# An antibody Fv against a glutaredoxin domain-containing protein

The starting design was an antibody Fv that sat across a helix and the neighbouring loops of its target, a glutaredoxin domain-containing protein. All structures and binding outcomes described here were computed, and none was measured.

Target sequence: MNVKVYSKVNCFPCKLTKRWLSEHNVNYDYEEFDPKEEADYAVVRERLMEYGFMSFPVVTITDDENNVINKWSGFAPNKLKSLIK

Starting design: VH: DVQLQESGPSLVKPSQTLSLTCSVTGDSIKSNFWSWIRKFPGNRLEYMGYVDDEGNPHYNPSLKSRISITRDTSKNQYYLDLNSVTTEDTATYYCANELLEYWGQGTLVTVSA VL: DIVLTQSPATLSVTPGNSVSLSCRASQSVYRYLHWYQQKSHESPRLLIKYASQLASGIPSRFRGRGRGTRFRLSINSVETEDFGMYFCQQFLSNNMTFGGGTKLEIK

Computed backbone of the complex, before any changes:
């Protein structure tokens, strides 16, 4: 099970999500985008909008076969709790 | 239940450093973010900054040359130092947790000759 | 900085009537906006989390709505204990900001 966090610079809810995962010893990939780096940011933002998310952070959970098991946006402790069993 | 309590002098002279302590009970400060906010006469609130769960500060850019926020996890306290104060720094100072759900009572600091 | 503009600056109301307070952000803050009440000689009290979630212990007559750049706080059937200052606050940015406040006073 692979946890990935999409975030952007200067994003407080993104920092809270990262802190929660680290505090609970959940392994995760963290990717931070700078709105001033227009090309990279635009691609990720559009992909996340295709998932139906308008804001950062976005968390995705994939299995070992890269199937998306779950996804959400925002700092969501109730959803994050499912990762520690 | 998290509780926060500000302490420090109520009167500071211009050009000196304003130093405040926030004592936190009911939770460890190690794994959380901790904030300082002030309220000026006339009901304007200003977010001053925070110290994160790794002890790194983040400051309001308008204060960055004068402000220091630090912590001591062994005492479960965090601190505000504001250098070179003027009468315009007269305000009620509050400490608060990461999402500003729990606030201290506030302490009025007057900057006067 | 993300500027939050609250209106009106003062709102006079007779208890029992309902009111709506406005907060506008200079850029989208999505739902990363809190509302606070502050009465004289008290610390601010969190009323609404994430634009629309009622904070613990807050009466259901308070309601938040909005996202992006436009937010409103509604108080249904204002009670005498509701008079005081109301502030919005964004926490999208590490450089958090507050609105200038709306004073709710008795008419």
């Amino acid at each position: 099970m692979n946890v990935k966090v999409y975030s952007k610079v200067n994003c407080f809810p993104c920092k809270l999500t990262k802190r929660w995962l680290s505090e609970h010893n959940v392994n995760y990939d963290y990717e931070e985008f700078d709105p001033k780096e227009e090309a990279d940011y635009a691609v990720v933002r559009e992909r996340l909008m295709e998932y139906g998310f308008m804001s950062f952070p976005v968390v995705t959970i994939t299995d070992d076969e890269n199937n998306v098991i779950n996804k959400w946006s925002g700092f969501a402790p109730n959803k994050l709790k499912s990762l520690i069993k | 239940d998290v509780q926060l309590q500000e302490s420090g002098p109520s009167l500071v002279k211009p050009s000196q450093t304003l130093s405040l302590t926030c004592s936190v009970t009911g939770d460890s400060i190690k794994s959380n973010f901790w904030s300082w906010i002030r309220k000026f006469p006339g009901n304007r609130l200003e977010y001053m900054g925070y110290v994160d769960d790794e002890g790194n500060p983040h400051y309001n850019p308008s204060l960055k040359s004068r402000i220091s926020i630090t912590r001591d996890t062994s005492k479960n306290q965090y601190y505000l130092d504001l250098n070179s104060v003027t009468t315009e720094d007269t305000a009620t100072y509050y400490c608060a947790n990461e999402l500003l759900e729990y606030w201290g009572q506030g302490t009025l600091v007057t900057v006067s000759a | 900085d993300i500027v939050l503009t609250q209106s009106p600056a003062t709102l006079s109301v007779t208890p029992g009537n309902s009111v709506s307070l406005s907060c506008r952000a200079s850029q989208s803050v999505y739902r990363y906006l809190h509302w606070y009440q502050q009465k004289s000689h008290e610390s601010p009290r969190l009323l609404i989390k994430y634009a629309s979630q009622l904070a613990s212990g807050i009466p259901s007559r308070f309601r938040g709505r909005g996202r992006g750049t436009r937010f409103r706080l509604s108080i249904n059937s204002v009670e005498t204990e509701d008079f005081g200052m109301y502030f919005c606050q964004q926490f999208l940015s590490n450089n958090m900001t507050f609105g200038g406040g709306t004073k709710l006073e008795i008419k």

Binder residues carry H: for the heavy chain or L: for the light chain, and target residues have no prefix. Numbering runs sequentially along each chain and follows no antibody scheme.

The heavy chain covered the helix, with H:Phe33 lying across Phe12, Lys15, Leu16 and Arg19, and all three heavy-chain CDR loops reaching Arg19. On the light chain, CDR-L3 met the start of the helix at Phe12 and Pro13, along with Asn10 just before it. CDR-L1 extended to the loops bearing Met54, Ser55, Phe56 and Gly74.

## The Phe56 loop and the surroundings of Arg19

The first variant put tryptophan in place of L:Tyr32, a CDR-L1 residue that rested against Pro13 and Gly74 and hydrogen-bonded to the backbone of Phe56. It would seem that this replacement left predicted affinity for the target far lower. The model could not place the variant reliably, so its contacts were unknown. Tryptophan is bulkier and lacks the tyrosine hydroxyl, which may have spoiled both the fit and the hydrogen bond. The starting design remained the reference, the best design so far and the basis for the next variant.

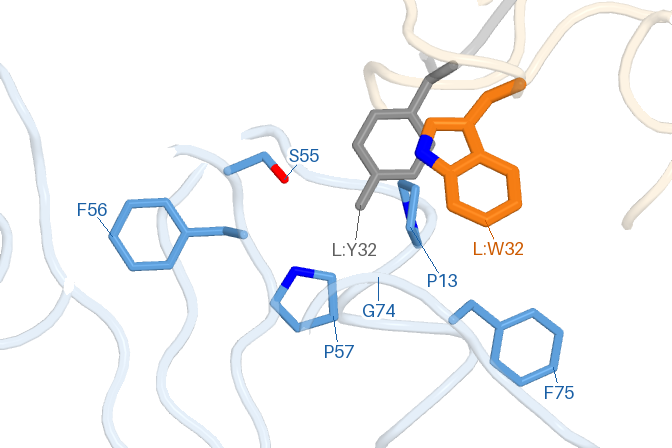
Tryptophan (orange) in place of L:Tyr32 (gray), with target residues in blue, including Pro13, Phe56 and Gly74. Only one of the repeated predictions is pictured each time, with dashes for its possible hydrogen bonds; the description keeps to bonds found in a majority of the models.

Next came arginine in place of H:Glu98, which reached from CDR-H3 to touch Leu16 and form a salt bridge with Arg19. In the presence of this arginine, modelled binding appeared greatly diminished, and the reference was kept. No dependable pose emerged. The likely cause was the charge reversal, which removed the partner of Arg19 and set another long, positive side chain beside it.

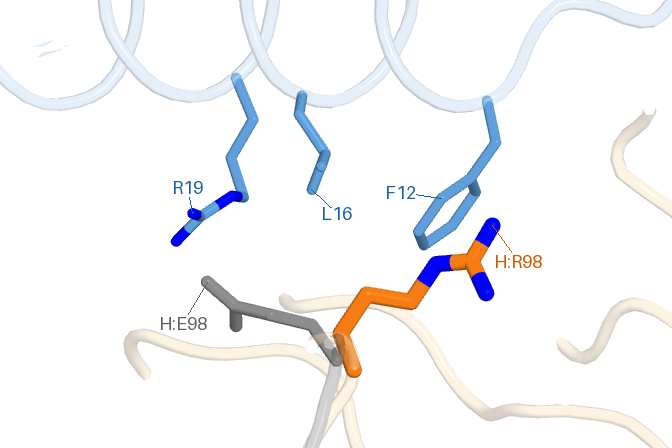
Arginine in place of H:Glu98, laid onto the earlier design's pose, with Phe12, Leu16 and Arg19.

The following change was threonine in place of H:Asp53, a CDR-H2 residue that lay against Arg19. The predicted effect was a looser hold on the target, and the replacement was dropped. The pose was too uncertain to show new contacts. Threonine branches close to the backbone, and that shape may have fitted poorly beside Arg19.

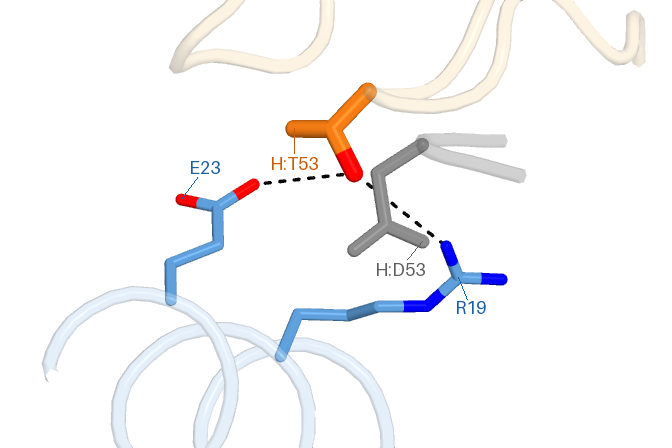
Threonine in place of H:Asp53, near Arg19 and Glu23.

In CDR-H1, phenylalanine was tried in place of H:Asn32, which had hydrogen-bonded to Arg19. Once the binder acquired this ring, the complex was predicted to be more stable, and the variant became the reference. H:Phe32 lay against Arg19, exchanging the hydrogen bond for packing. Arginine offers a flat guanidinium group and an aliphatic stem, either of which could have favored an aromatic neighbour.

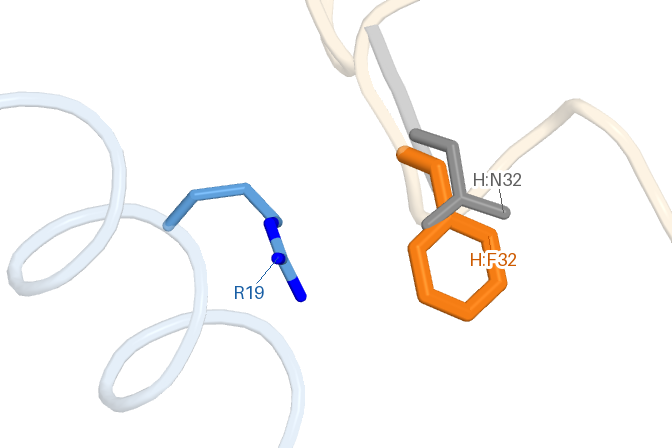
Phenylalanine in place of H:Asn32, beside Arg19.

One variant then combined tryptophan in place of H:Phe33, tryptophan in place of H:Asp53 and glutamine in place of H:His58. H:Phe33 had spanned the helix face and H:Asp53 had touched Arg19, while H:His58 in CDR-H2 had no consistent target contact. Together the replacements were a large loss for predicted binding, and none was kept. The binder found no clear placement. Two bulky indole rings near Arg19 may have crowded the helix, though this variant could not separate the effects.

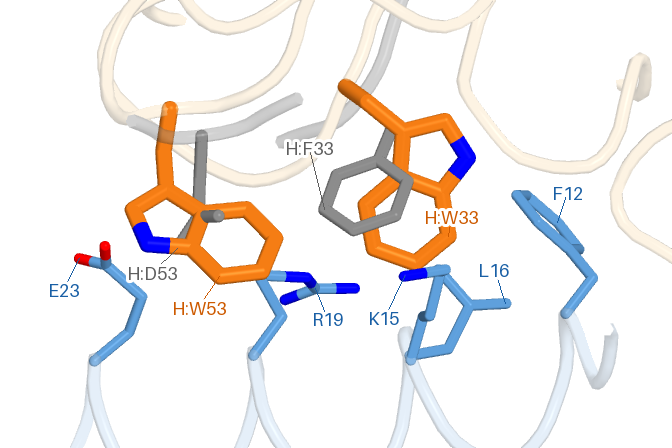
Tryptophans in place of H:Phe33 and H:Asp53, laid onto the earlier design's pose, with Phe12, Lys15, Leu16, Arg19 and Glu23.

Back in CDR-L1, arginine went in place of L:Tyr32, which in this reference touched Pro13 and bonded to the Phe56 backbone. When it was introduced, the computed complex was much weaker, so tyrosine stayed. No trustworthy contacts could be read. Taken with the tryptophan result, this suggested that neither an aromatic ring nor a hydrogen-bond donor was enough, and that the site suited the particular geometry of tyrosine.

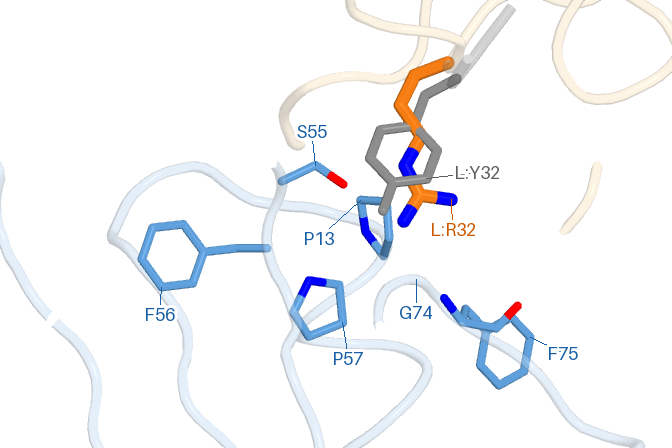
Arginine in place of L:Tyr32, laid onto the earlier design's pose, near Pro13, Phe56 and Gly74.

Another variant had asparagine in place of H:Asp53, the CDR-H2 neighbour of Arg19. This seemed to leave predicted affinity about where it was, and the reference did not change. H:Asn53 still touched Arg19 and also met Glu23 with a hydrogen bond, while L:Tyr30 lost a bond to the Met54 backbone. Gain and loss may have cancelled. Since asparagine resembles aspartate in outline and threonine does not, shape probably mattered more here than negative charge.

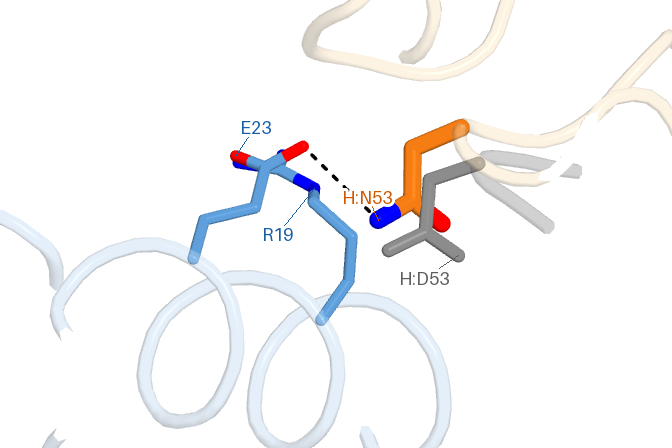
Asparagine in place of H:Asp53, with Arg19 and Glu23.

## CDR-L3 and the two ends of the helix

The next variant carried aspartate in place of H:Ser31, aspartate in place of H:Glu98 and serine in place of L:Asn94. In the reference, H:Ser31 hydrogen-bonded to Glu23, H:Glu98 touched Leu16 and paired with Arg19, and L:Asn94 lay against Lys15 and made a backbone hydrogen bond to Asn10. With these replacements present, predicted binding appeared sharply diminished, and all were discarded. The pose was unresolved. An acid at H:31 may have repelled Glu23, and the shorter acid at H:98 may have fallen short of Arg19, but neither was tested alone.

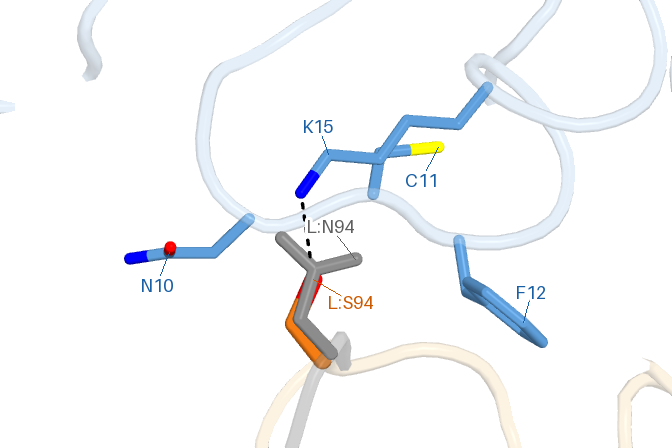
Serine in place of L:Asn94, with Asn10, Cys11, Phe12 and Lys15.

A single change in CDR-L3 followed: aspartate in place of L:Leu92, whose contact had been a backbone-to-backbone hydrogen bond with Phe12. The computed effect was a tighter hold, and this variant became the reference. L:Asp92 kept the backbone bond and formed a salt bridge with Lys8, on a target strand. Packing also appeared between H:Leu99 and Phe75, L:Tyr32 and Phe56, and L:Phe91 and Pro13, although the bond from L:Tyr30 to Met54 was lost. The gain plausibly came from pairing with a lysine that leucine had left unused.

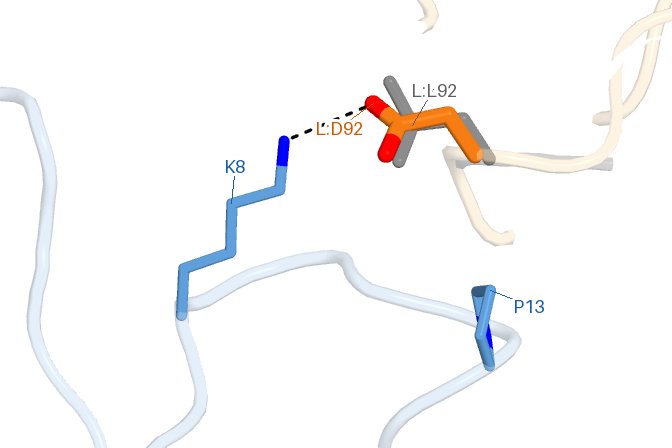
Aspartate in place of L:Leu92, near Lys8 and Pro13.

Asparagine in place of H:Asp53 then returned, together with aspartate in place of L:Asn94 and glutamine in place of L:Met96. H:Asp53 had rested on Arg19, close to the like charge of Glu23. L:Asn94 had contacted Asn10 and Lys15, and L:Met96 had leaned on Phe12. Once the binder acquired all three, the modelled complex was more stable, and the set was carried forward as the reference.

H:Asn53 stayed on Arg19 and hydrogen-bonded to Glu23. L:Asp94 bonded to Asn10 backbone to backbone and added a salt bridge with Lys15, while L:Gln96 only grazed Phe12. Elsewhere, H:Phe32 settled against Arg19 again and L:Phe91 came away from Pro13. Better charge matching at Lys15 and Glu23 was a reasonable explanation, but no single replacement could be credited, and H:Asn53 alone had made little difference to an earlier reference.

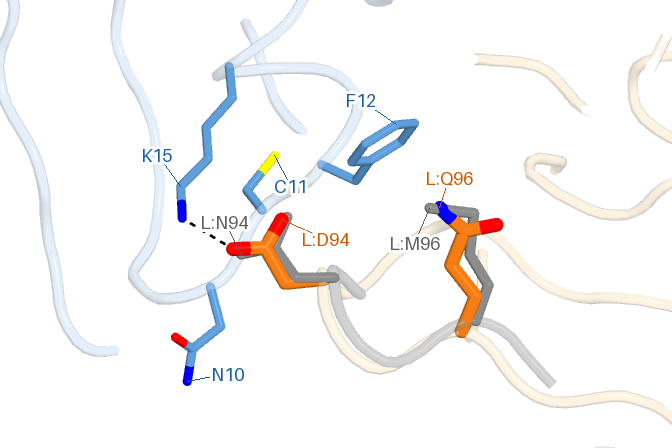
Aspartate in place of L:Asn94 and glutamine in place of L:Met96, with Asn10, Cys11, Phe12 and Lys15.

## The helix face from Phe12 to Glu23

Phenylalanine in place of H:Tyr50 removed the hydroxyl from a CDR-H2 ring that sat against Phe12. The replacement was essentially neutral for predicted binding and was not adopted. The ring still met Phe12, which suggested that the hydroxyl contributed little. H:His58 now touched Lys15, and L:Asp94 gained packing with Asn10 and a bond to the Phe12 backbone, but these additions were not reflected in the outcome.

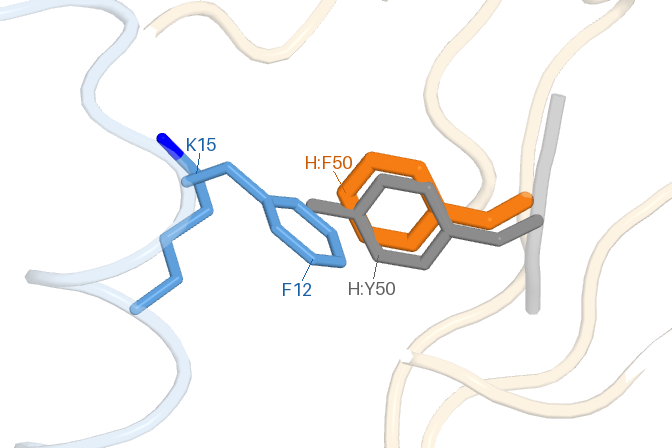
Phenylalanine in place of H:Tyr50, beside Phe12 and Lys15.

Glycine was then put in place of L:Asp94, which had bonded to the Asn10 backbone and paired with Lys15. When it was introduced, the predicted complex was weaker, and the aspartate was retained. A backbone bond to Asn10 survived, but the packing and salt bridge with Lys15 disappeared, as did the packing of H:Ser31 against Glu23. This pointed to a useful role for the acidic side chain, although glycine may also have made the loop more flexible.

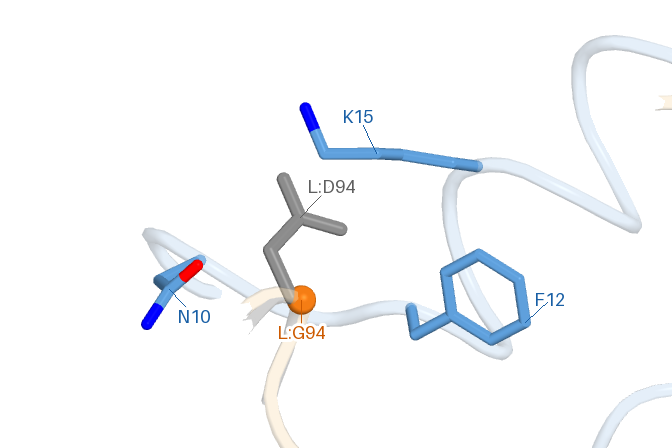
Glycine in place of L:Asp94, with Asn10, Phe12 and Lys15.

A further variant combined leucine in place of H:Phe33, isoleucine in place of H:Glu98 and tyrosine in place of L:Asp92. The old residues had, respectively, covered the helix face, paired with Arg19 and paired with Lys8. It would seem that the combination left computed affinity far lower, and the reference stood. The model gave no reliable arrangement for the complex. Removing the partners of both basic residues along with the central ring probably cost too much, though the share of each was unknown.

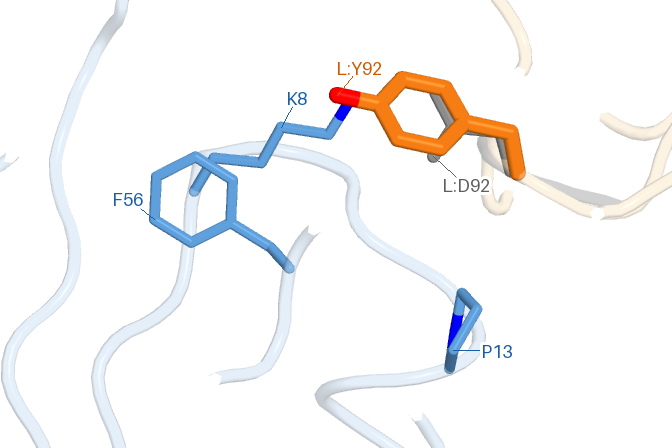
Tyrosine in place of L:Asp92, laid onto the earlier design's pose, with Lys8, Pro13 and Phe56.

Histidine was tried in place of H:Ser31, which bonded to Arg19 through its backbone and both touched and hydrogen-bonded to Glu23. In the presence of histidine, modelled binding appeared largely unaffected, and serine was kept. H:His31 made the same contacts, so this CDR-H1 position seemed to have room for a larger polar side chain.

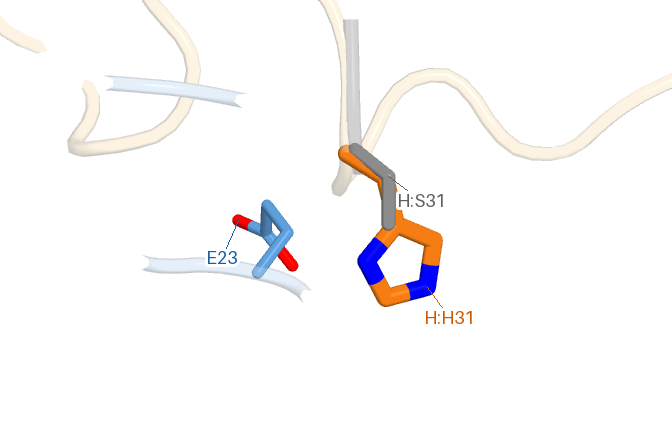
Histidine in place of H:Ser31, beside Glu23.

Tryptophan in place of H:Phe33 was also tried alone, at the ring that spanned Phe12, Lys15, Leu16 and Arg19. The predicted effect was a far looser hold, and the reference was unchanged. H:Trp33 reached the same residues, but H:Ser31 lost its hydrogen bond and packing with Glu23, and H:Phe32 came off Arg19. The larger ring may have pushed the adjoining part of CDR-H1 away from the helix.

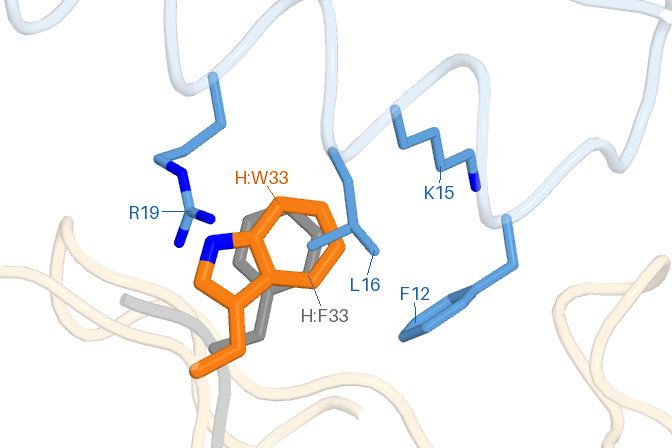
Tryptophan in place of H:Phe33, with Phe12, Lys15, Leu16 and Arg19.

## The interface as a whole

The best design overall carried H:Phe32, H:Asn53, L:Asp92, L:Asp94 and L:Gln96. It was predicted to bind far better than the starting design, and its interface was modelled with confidence.

Final design: VH: DVQLQESGPSLVKPSQTLSLTCSVTGDSIKSFFWSWIRKFPGNRLEYMGYVDNEGNPHYNPSLKSRISITRDTSKNQYYLDLNSVTTEDTATYYCANELLEYWGQGTLVTVSA VL: DIVLTQSPATLSVTPGNSVSLSCRASQSVYRYLHWYQQKSHESPRLLIKYASQLASGIPSRFRGRGRGTRFRLSINSVETEDFGMYFCQQFDSDNQTFGGGTKLEIK

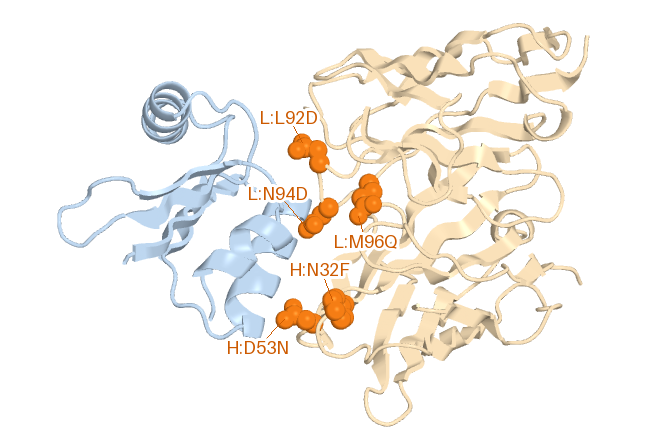
The whole final complex, with the target in pale blue, the binder in pale orange and the side chains that differ from the start as orange spheres.

The predictions favored a closely fitted aromatic core. H:Phe33 lay across the helix, H:Tyr50 and L:Phe91 met Phe12, and L:Tyr32 linked Pro13 with the Phe56 loop, while H:Leu99 covered Leu16 and Phe75. Around that core they favored partners for the target's basic residues: aspartate at L:92 for Lys8, aspartate at L:94 for Lys15, and glutamate at H:98 with phenylalanine at H:32 for Arg19. Beside Glu23, neutral hydrogen-bonding side chains were accommodated, namely serine or histidine at H:31 and asparagine at H:53.

The replacements to avoid, on the same predictions, were tryptophan at H:33, tryptophan or arginine at L:32, arginine at H:98, threonine at H:53 and glycine at L:94. Modelled binding was best when the core rings kept their size and acidic side chains faced Lys8, Lys15 and Arg19.